Client: The target is an Immunity protein 63 domain-containing protein from Flavobacteriaceae.

Target sequence: MDILEIEKIIKNFSDLSFIGLSFKLPVYTEGDFYIIGVDYEDKIGVNHSNHSVYSLSESILFINSSLNQLLDCLLFFTKNFDFQEEYSDTLRSEKLKTIKSHFLKIDTPCLDSNTWWSYILEQVEEGIL

Starting binder sequence: SVEYITRRFKKNVEFIFGVPEDDVQAAIDEMLAQPGKAEELAEKLAQQLIDRFVPKSVDPEEAEKMFQHLAQLLLRFVKSLLRN

Predicted complex (target, then binder):
């Protein structure tokens, strides 16, 4: 997996709408990572060695086991949840149950404790997002 | 971690409402200092933040919705911190 392959993948998602997240071209190398975008001020990187995706904040947070699994999760989330919609507590919980179930099928580790997705989905469930 | 989710909350509030992170943090800190008054403070502080940072050109009905939304977000987030 190289920069050109990664750039081809993320070109199709440069217009993705997910709060705080932007994929950015060109992809460049920084340390052990290919930098593919940002989540607010935190860089998003694909590790050279294991090909997993991380948020590079003060602590490195695991996101997904691969870039394709991240994109599958993002597409499923945005298909099933709208940040601009005001859901009831019941409907929000039902949507999150559906989202979490599907995420486990896509990439089981992404919902381990202290992952990027675990923090985001916790905030969504609490109605904070 | 608590530090990460707090920073992300402040970024989300800044993105949605235009309220600077330091002002969101000050509101959180005031609420944590008086947890028995968290609901009252969430409304008071949300109103102060909306008054200070949301442009007056914003339609009053939309500003009222933003106030209600921000008060709810502050209260839910602080309650989540108090549970942990």
């Amino acid at each position: 997996m190289d920069i050109l392959e990664i750039e081809k993948i993320i070109k199709n998602f440069s217009d993705l709408s997910f709060i705080g997240l932007s994929f950015k071209l060109p992809v460049y190398t920084e340390g052990d990572f290919y930098i593919i975008g940002v989540d607010y001020e935190d860089k998003i990187g694909v590790n050279h060695s294991n090909h997993s995706v991380y948020s590079l904040s003060e602590s490195i947070l695991f996101i997904n086991s691969s870039l394709n699994q991240l994109l599958d999760c993002l597409l499923f989330f945005t298909k099933n949840f709208d940040f601009q919609e005001e859901y009831s507590d019941t409907l929000r919980s039902e949507k999150l149950k559906t989202i979490k179930s599907h995420f486990l099928k896509i990439d089981t580790p992404c919902l381990d404790s202290n992952t990027w997705w675990s923090y985001i989905l916790e905030q969504v469930e609490e109605g904070i997002l | 971690s608590v530090e990460y989710i707090t920073r992300r909350f402040k970024k989300n509030v800044e993105f949605i409402f235009g309220v600077p992170e330091d002002d969101v943090q000050a509101a959180i800190d005031e609420m944590l200092a008086q947890p028995g008054k968290a609901e009252e403070l969430a409304e008071k502080l949300a109103q102060q933040l909306i008054d200070r940072f949301v442009p007056k050109s914003v339609d009053p009905e939309e500003a009222e919705k933003m106030f209600q939304h921000l008060a709810q977000l502050l209260l839910r987030f602080v309650k989540s911190l108090l549970r942990n």

Consultant: All structures and binding outcomes here are computed predictions, not laboratory measurements.

Client: Does the binder's R76K mutant gain or lose affinity for the target?

Consultant: Neither; predicted affinity is about the same. In binder helix 4, Arg76 forms a salt bridge with target Asp89, hydrogen-bonds to the Glu126 backbone and rests against Gly127, close to the target's like-charged Arg92. Lysine keeps the charge but only grazes this patch, suggesting that arginine's contacts bring little net benefit. The starting sequence remains the best design so far.

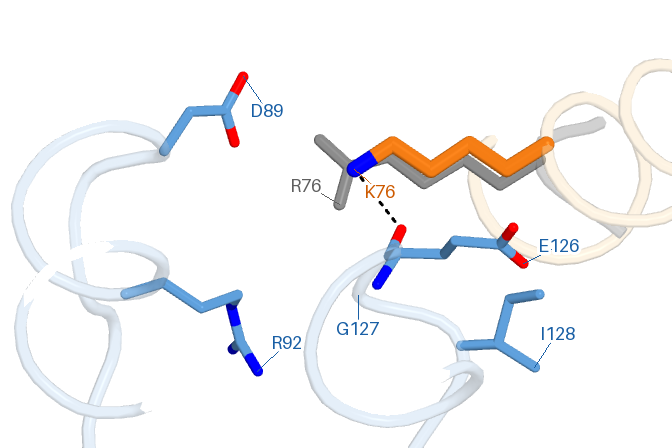
R76K, with the old side chain in gray, the new one in orange, and target Asp89, Arg92, Glu126 and Gly127 in blue. Dashes in these pictures mark polar contacts in a single prediction; the text counts only contacts that most of the models share.

Client: Does F9I impair binding to the target?

Consultant: Yes, predicted binding is impaired, so Phe9 stays. Its ring, in binder helix 1, lies against target Ile128. Isoleucine touches both Ile128 and Gln123, but binder Ile5 loses its backbone hydrogen bond to Gln123. The branched side chain may seat the helix less well than the flat ring.

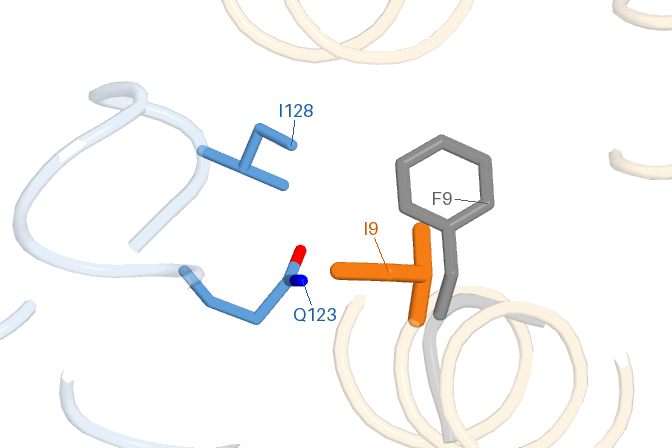
F9I beside target Gln123 and Ile128.

Client: Is binding impaired by K11H?

Consultant: No, it's predicted to be preserved. Binder Lys11, in helix 1, leans on target Tyr40 and forms a salt bridge with Glu41. Histidine touches both without the bridge, so that charge pair appears dispensable. A tie isn't carried forward, and lysine stays.

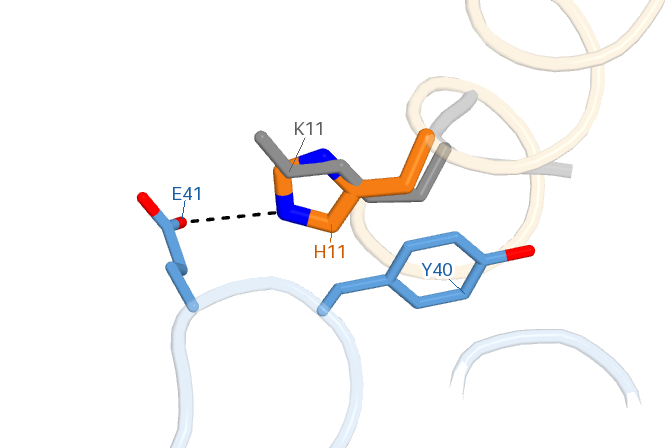
K11H beside target Tyr40 and Glu41.

Client: Can the R8A mutant out-bind the best design so far?

Consultant: No, it's predicted to fall far short. Binder Arg8, in helix 1, pairs with target Asp39 and lies against Ile120. Alanine has neither its charge nor its reach. The mutant can't be placed reliably on the target, so blaming those losses is only an inference.

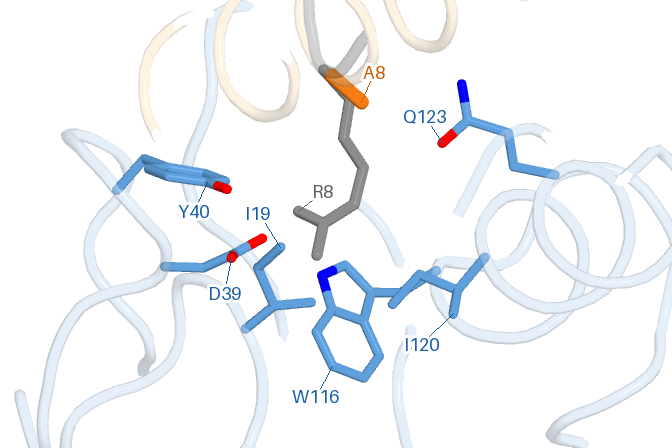
R8A laid onto the earlier design's pose, near target Asp39, Tyr40, Ile120 and Gln123.

Client: Tell me whether the R8G mutant gains or loses affinity.

Consultant: It loses a great deal of predicted affinity, and again no dependable bound arrangement emerges. Glycine removes the whole side chain that meets target Asp39 and Ile120, and its flexibility may also loosen the binder's helix.

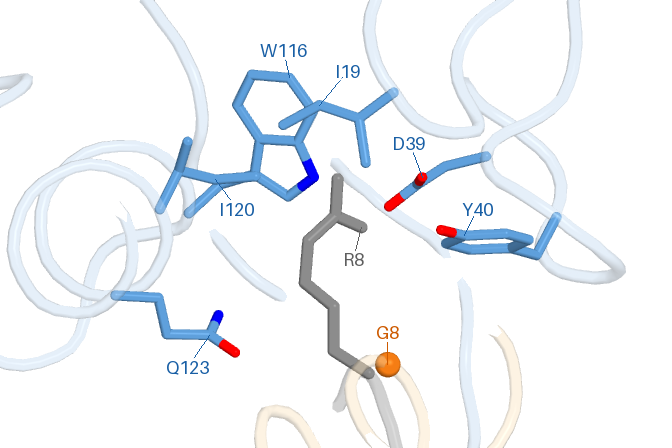
R8G with target Asp39, Tyr40, Trp116 and Ile120.

Client: Does F15A impair binding?

Consultant: No, modelled binding is left intact. Binder Phe15, farther along helix 1, covers target Ile19 and Tyr40, whereas alanine only brushes Tyr40. Binder Asn12 now settles against Tyr40, which may compensate, or the ring may simply contribute little.

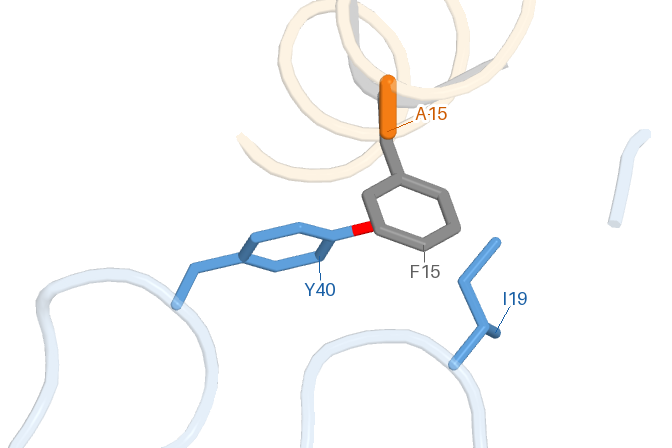
F15A beside target Ile19 and Tyr40.

Client: Is binding impaired by R8E?

Consultant: Yes, severely in the prediction, with no trustworthy placement of the binder. Glutamate puts a negative charge where binder Arg8 pairs with target Asp39, so repulsion is a plausible cause. Arg8 stays.

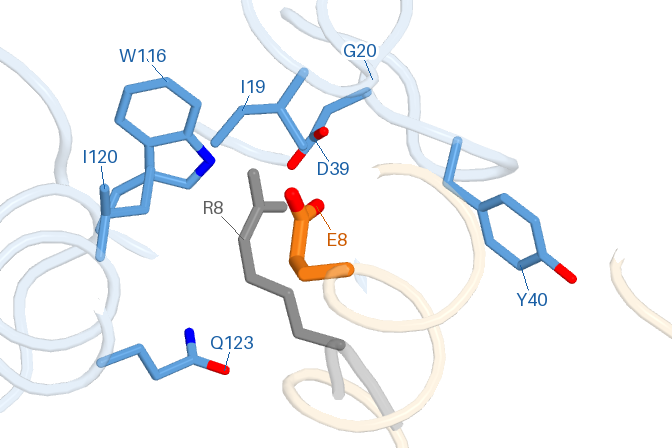
R8E with target Asp39, Tyr40, Ile120 and Gln123.

Client: Can the F15Y mutant out-bind the best design so far?

Consultant: No, it's a predicted tie. Tyrosine adds a hydroxyl to the binder's ring, keeping the contact with target Ile19 but losing that with Tyr40. Since alanine ties too, this position seems undemanding.

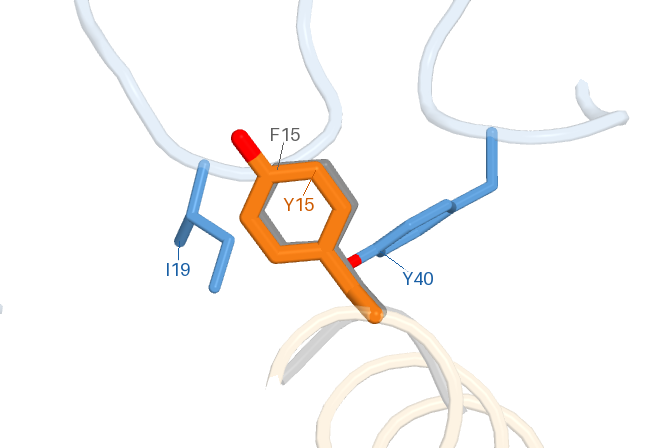
F15Y beside target Ile19 and Tyr40.

Client: Does the Q48K mutant gain or lose affinity?

Consultant: Neither; computed affinity is essentially unchanged. Binder Gln48 sits in helix 3 without any lasting target contact, and lysine makes none either, so the added charge presumably has no partner on the target.

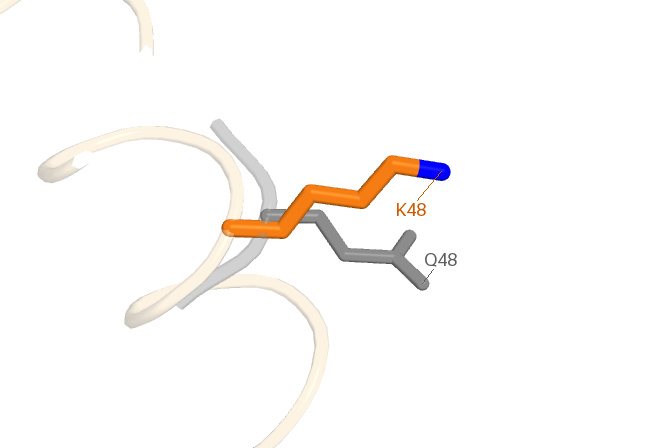
Q48K, with no target residue close enough to be drawn.

Client: Does R7H impair binding to the target?

Consultant: No, binding is expected to hold. Binder Arg7, in helix 1, forms salt bridges with target Glu41 and Asp42. The shorter, mostly neutral histidine hydrogen-bonds to Glu41 instead, and binder Arg76 loses its bridge to target Asp89. These charge pairs seem to add little.

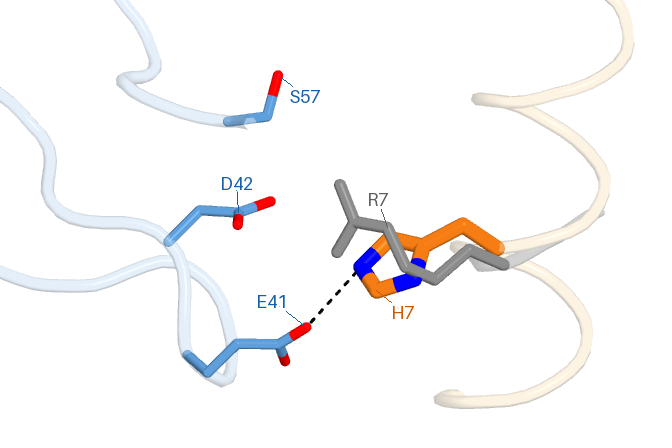
R7H with target Glu41, Asp42 and Ser57.

Client: Is binding impaired by Q48E?

Consultant: No, it's preserved in the prediction. Like glutamine and lysine, glutamate at binder position 48 makes no persistent contact with the target, which probably explains why either charge is tolerated. The starting sequence is still the best design so far.

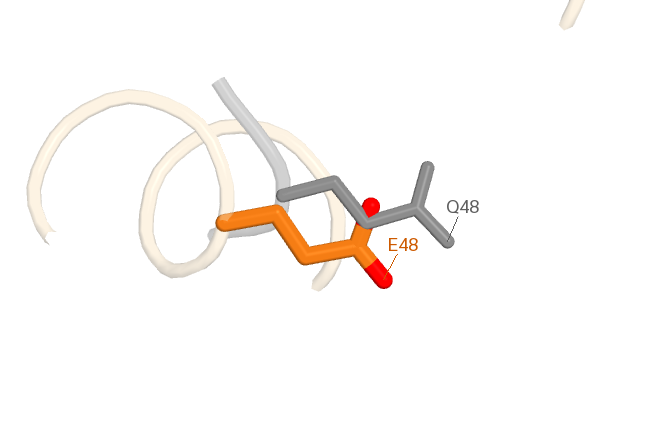
Q48E, with no target residue near enough to show.

Client: Can the R76N mutant out-bind it?

Consultant: Yes, by a large predicted margin, and it becomes the best design so far. The binder gives up arginine's links to target Asp89 and Glu126, while Asn76 rests on Gly127 and hydrogen-bonds to its backbone. A short, neutral amide may suit the backbone that glycine leaves exposed, and it puts no positive charge near target Arg92.

Elsewhere, binder Lys11 gains a backbone hydrogen bond to target Tyr40, and binder Asn12 and His69 meet target Ile19 and Glu86 respectively, although binder Ile5 loses its bond to Gln123. The benefit may therefore be spread across the interface.

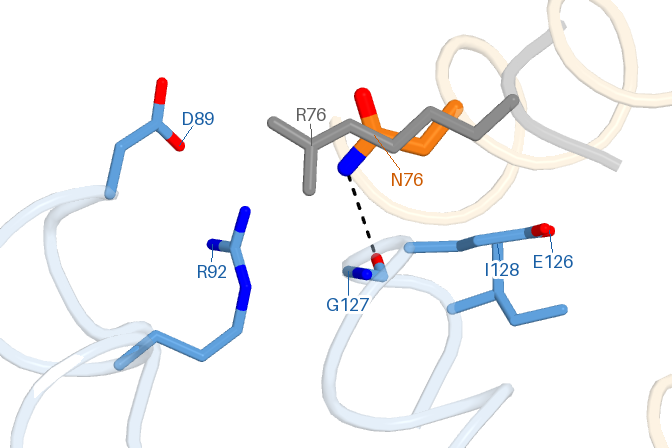
R76N with target Asp89, Arg92, Glu126 and Gly127.

Client: With R76N in place, does adding R8Q gain or lose affinity?

Consultant: It gains predicted affinity, and the replacement is kept. Binder Gln8 gives up arginine's contacts with target Asp39 and Ile120, only skimming Asp39, Tyr40 and Gln123, so its own contacts don't explain the gain. Nearby, binder Asn12 leaves target Ile19, hydrogen-bonds to Gln123 and touches Leu129.

Glutamine may allow that adjustment while filling space that alanine and glycine leave empty, without glutamate's charge. Those three mutants lack R76N, though, so the comparison is imperfect.

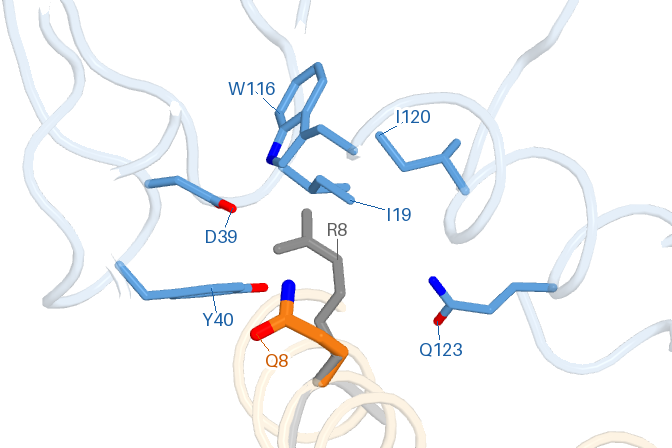
R8Q with target Asp39, Tyr40, Ile120 and Gln123.

Client: Does N76S impair binding of this design?

Consultant: Yes, predicted binding is badly impaired, so binder Asn76 stays. Serine is also neutral and polar, but may be too short to reproduce its hydrogen bond and fit against target Gly127. That is tentative, because the mutant's position on the target is uncertain.

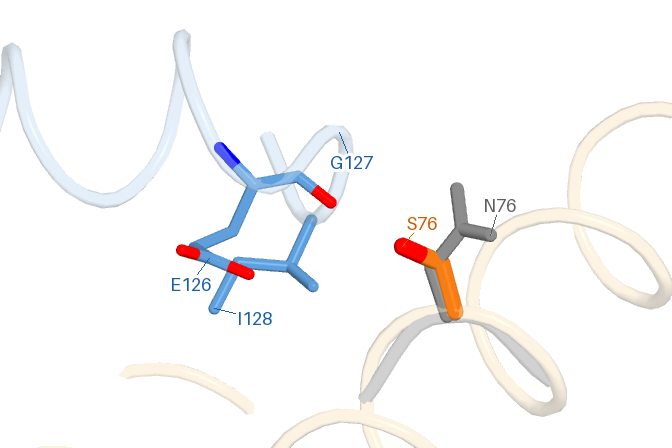
N76S laid onto the earlier design's pose, near target Glu126, Gly127 and Ile128.

Client: Is binding impaired by S80Y?

Consultant: Not at all; it's predicted to be enhanced. Binder Ser80, in helix 4, scarcely reaches target Glu126. Tyrosine lies against Glu126 and Ile128 and hydrogen-bonds to Glu122. A broad ring with a polar tip seems well suited to this mixed nonpolar and acidic surface. S80Y joins R76N and R8Q in the best design so far.

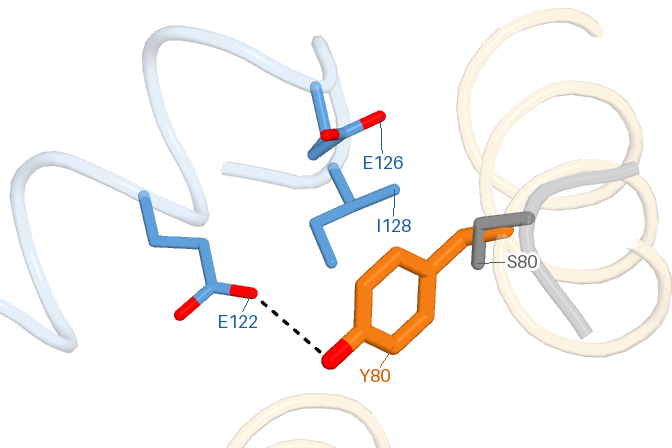
S80Y with target Glu122, Glu126 and Ile128.

Client: Can the I5K mutant out-bind that design?

Consultant: No, its modelled binding falls far short. Binder Ile5, early in helix 1, nestles against target Tyr119, Glu122 and Gln123. Lysine trades that fit for a salt bridge with Glu122. Meanwhile, binder Tyr80 loses its contacts with target Glu122 and Ile128, and binder Ser1 its backbone hydrogen bond to Tyr119. The new charge pair apparently can't repay those losses, and Ile5 stays.

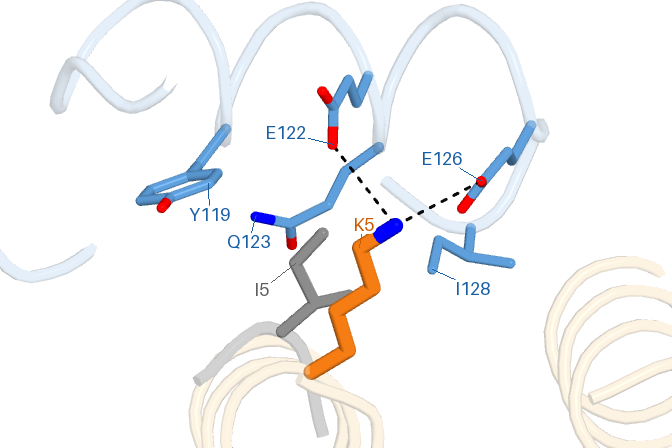
I5K with target Tyr119, Glu122, Gln123 and Ile128.

Client: Tell me whether the Y4D mutant gains or loses affinity.

Consultant: It loses heavily in predicted affinity. Binder Tyr4, in helix 1, sits against target Leu61 and Tyr119, while aspartate finds no stable contact. Binder Ser1 and Ile5 also lose their hold on Tyr119. A small, charged group probably can't replace a ring on this largely nonpolar patch, so Tyr4 stays.

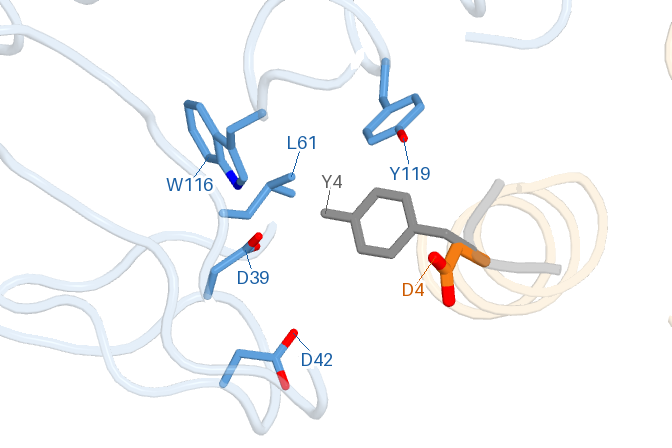
Y4D with target Asp39, Asp42, Leu61 and Tyr119.

Client: Does L73I impair binding?

Consultant: No, computed binding is left about the same. Binder Leu73, in helix 4, touches target Ile128 and Leu129. Isoleucine keeps only Ile128, and binder Tyr80 slips off that residue. A similarly sized hydrophobic side chain seems adequate, but with nothing gained, leucine stays.

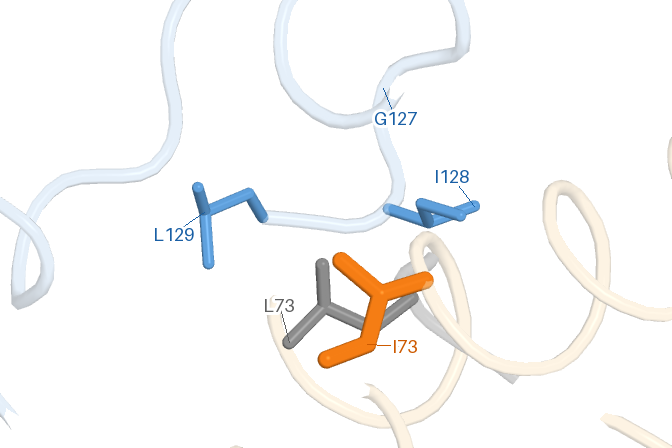
L73I with target Gly127, Ile128 and Leu129.

Client: Is binding impaired by N76R?

Consultant: No, it's predicted to be preserved, and Asn76 stays. Like asparagine, the restored arginine rests on target Gly127 and bonds to its backbone. It also forms a salt bridge with target Glu86, which gains a hydrogen bond from binder His69 and a contact from binder Gln72.

Target Arg92 is again close, so charge repulsion alone can't explain asparagine's earlier advantage. With R8Q/S80Y present, arginine seems to find an equally good arrangement.

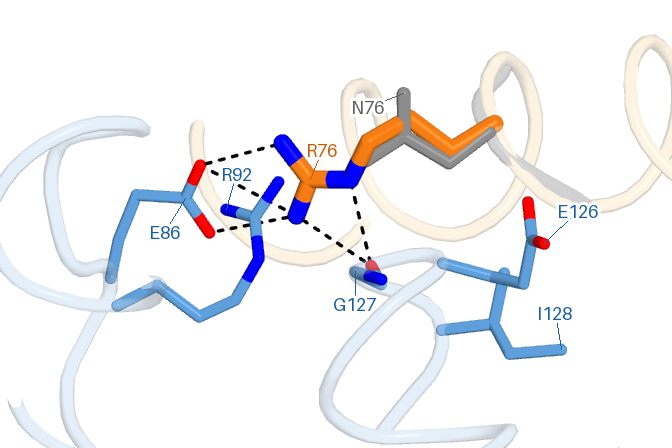
N76R with target Glu86, Arg92, Glu126 and Gly127.

Client: Which design is best overall?

Consultant: The R8Q/R76N/S80Y mutant. It's predicted to bind far better than the starting design, with a confidently modelled interface.

Its sequence: SVEYITRQFKKNVEFIFGVPEDDVQAAIDEMLAQPGKAEELAEKLAQQLIDRFVPKSVDPEEAEKMFQHLAQLLLNFVKYLLRN

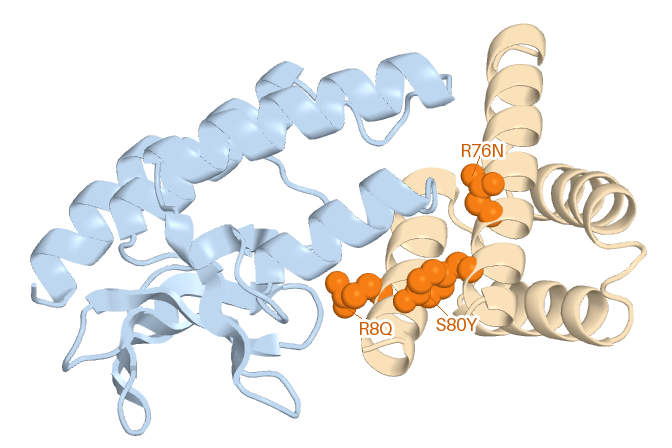
The whole final complex, with the target in pale blue, the binder in pale orange and the R8Q/R76N/S80Y side chains as orange spheres.

Client: What does this target want from a binder?

Consultant: The predictions favor close packing and well-placed hydrogen bonds from binder helices 1 and 4. Although the site is rich in acidic residues, several salt bridges appear dispensable.

In helix 1, they favor a ring at position 4 against target Leu61 and Tyr119, a hydrophobic side chain at 5 against Tyr119, and phenylalanine over isoleucine at 9 against Ile128. Neutral glutamine is preferred at 8, at least alongside Asn76.

In helix 4, they favor tyrosine at 80, spanning target Glu122, Glu126 and Ile128, and a residue at 76 that bonds to the Gly127 backbone. Asparagine does so, and arginine matches it once R8Q/S80Y is present. Leucine or isoleucine serves at 73. Binder Asn12, Phe77 and Arg83 also contact the target, but no replacement tests their importance.

Binder positions 7, 11, 15 and 48 tolerate the replacements tried without benefiting. The predictions argue against aspartate at 4, lysine at 5, serine at 76, and alanine, glycine or glutamate at 8.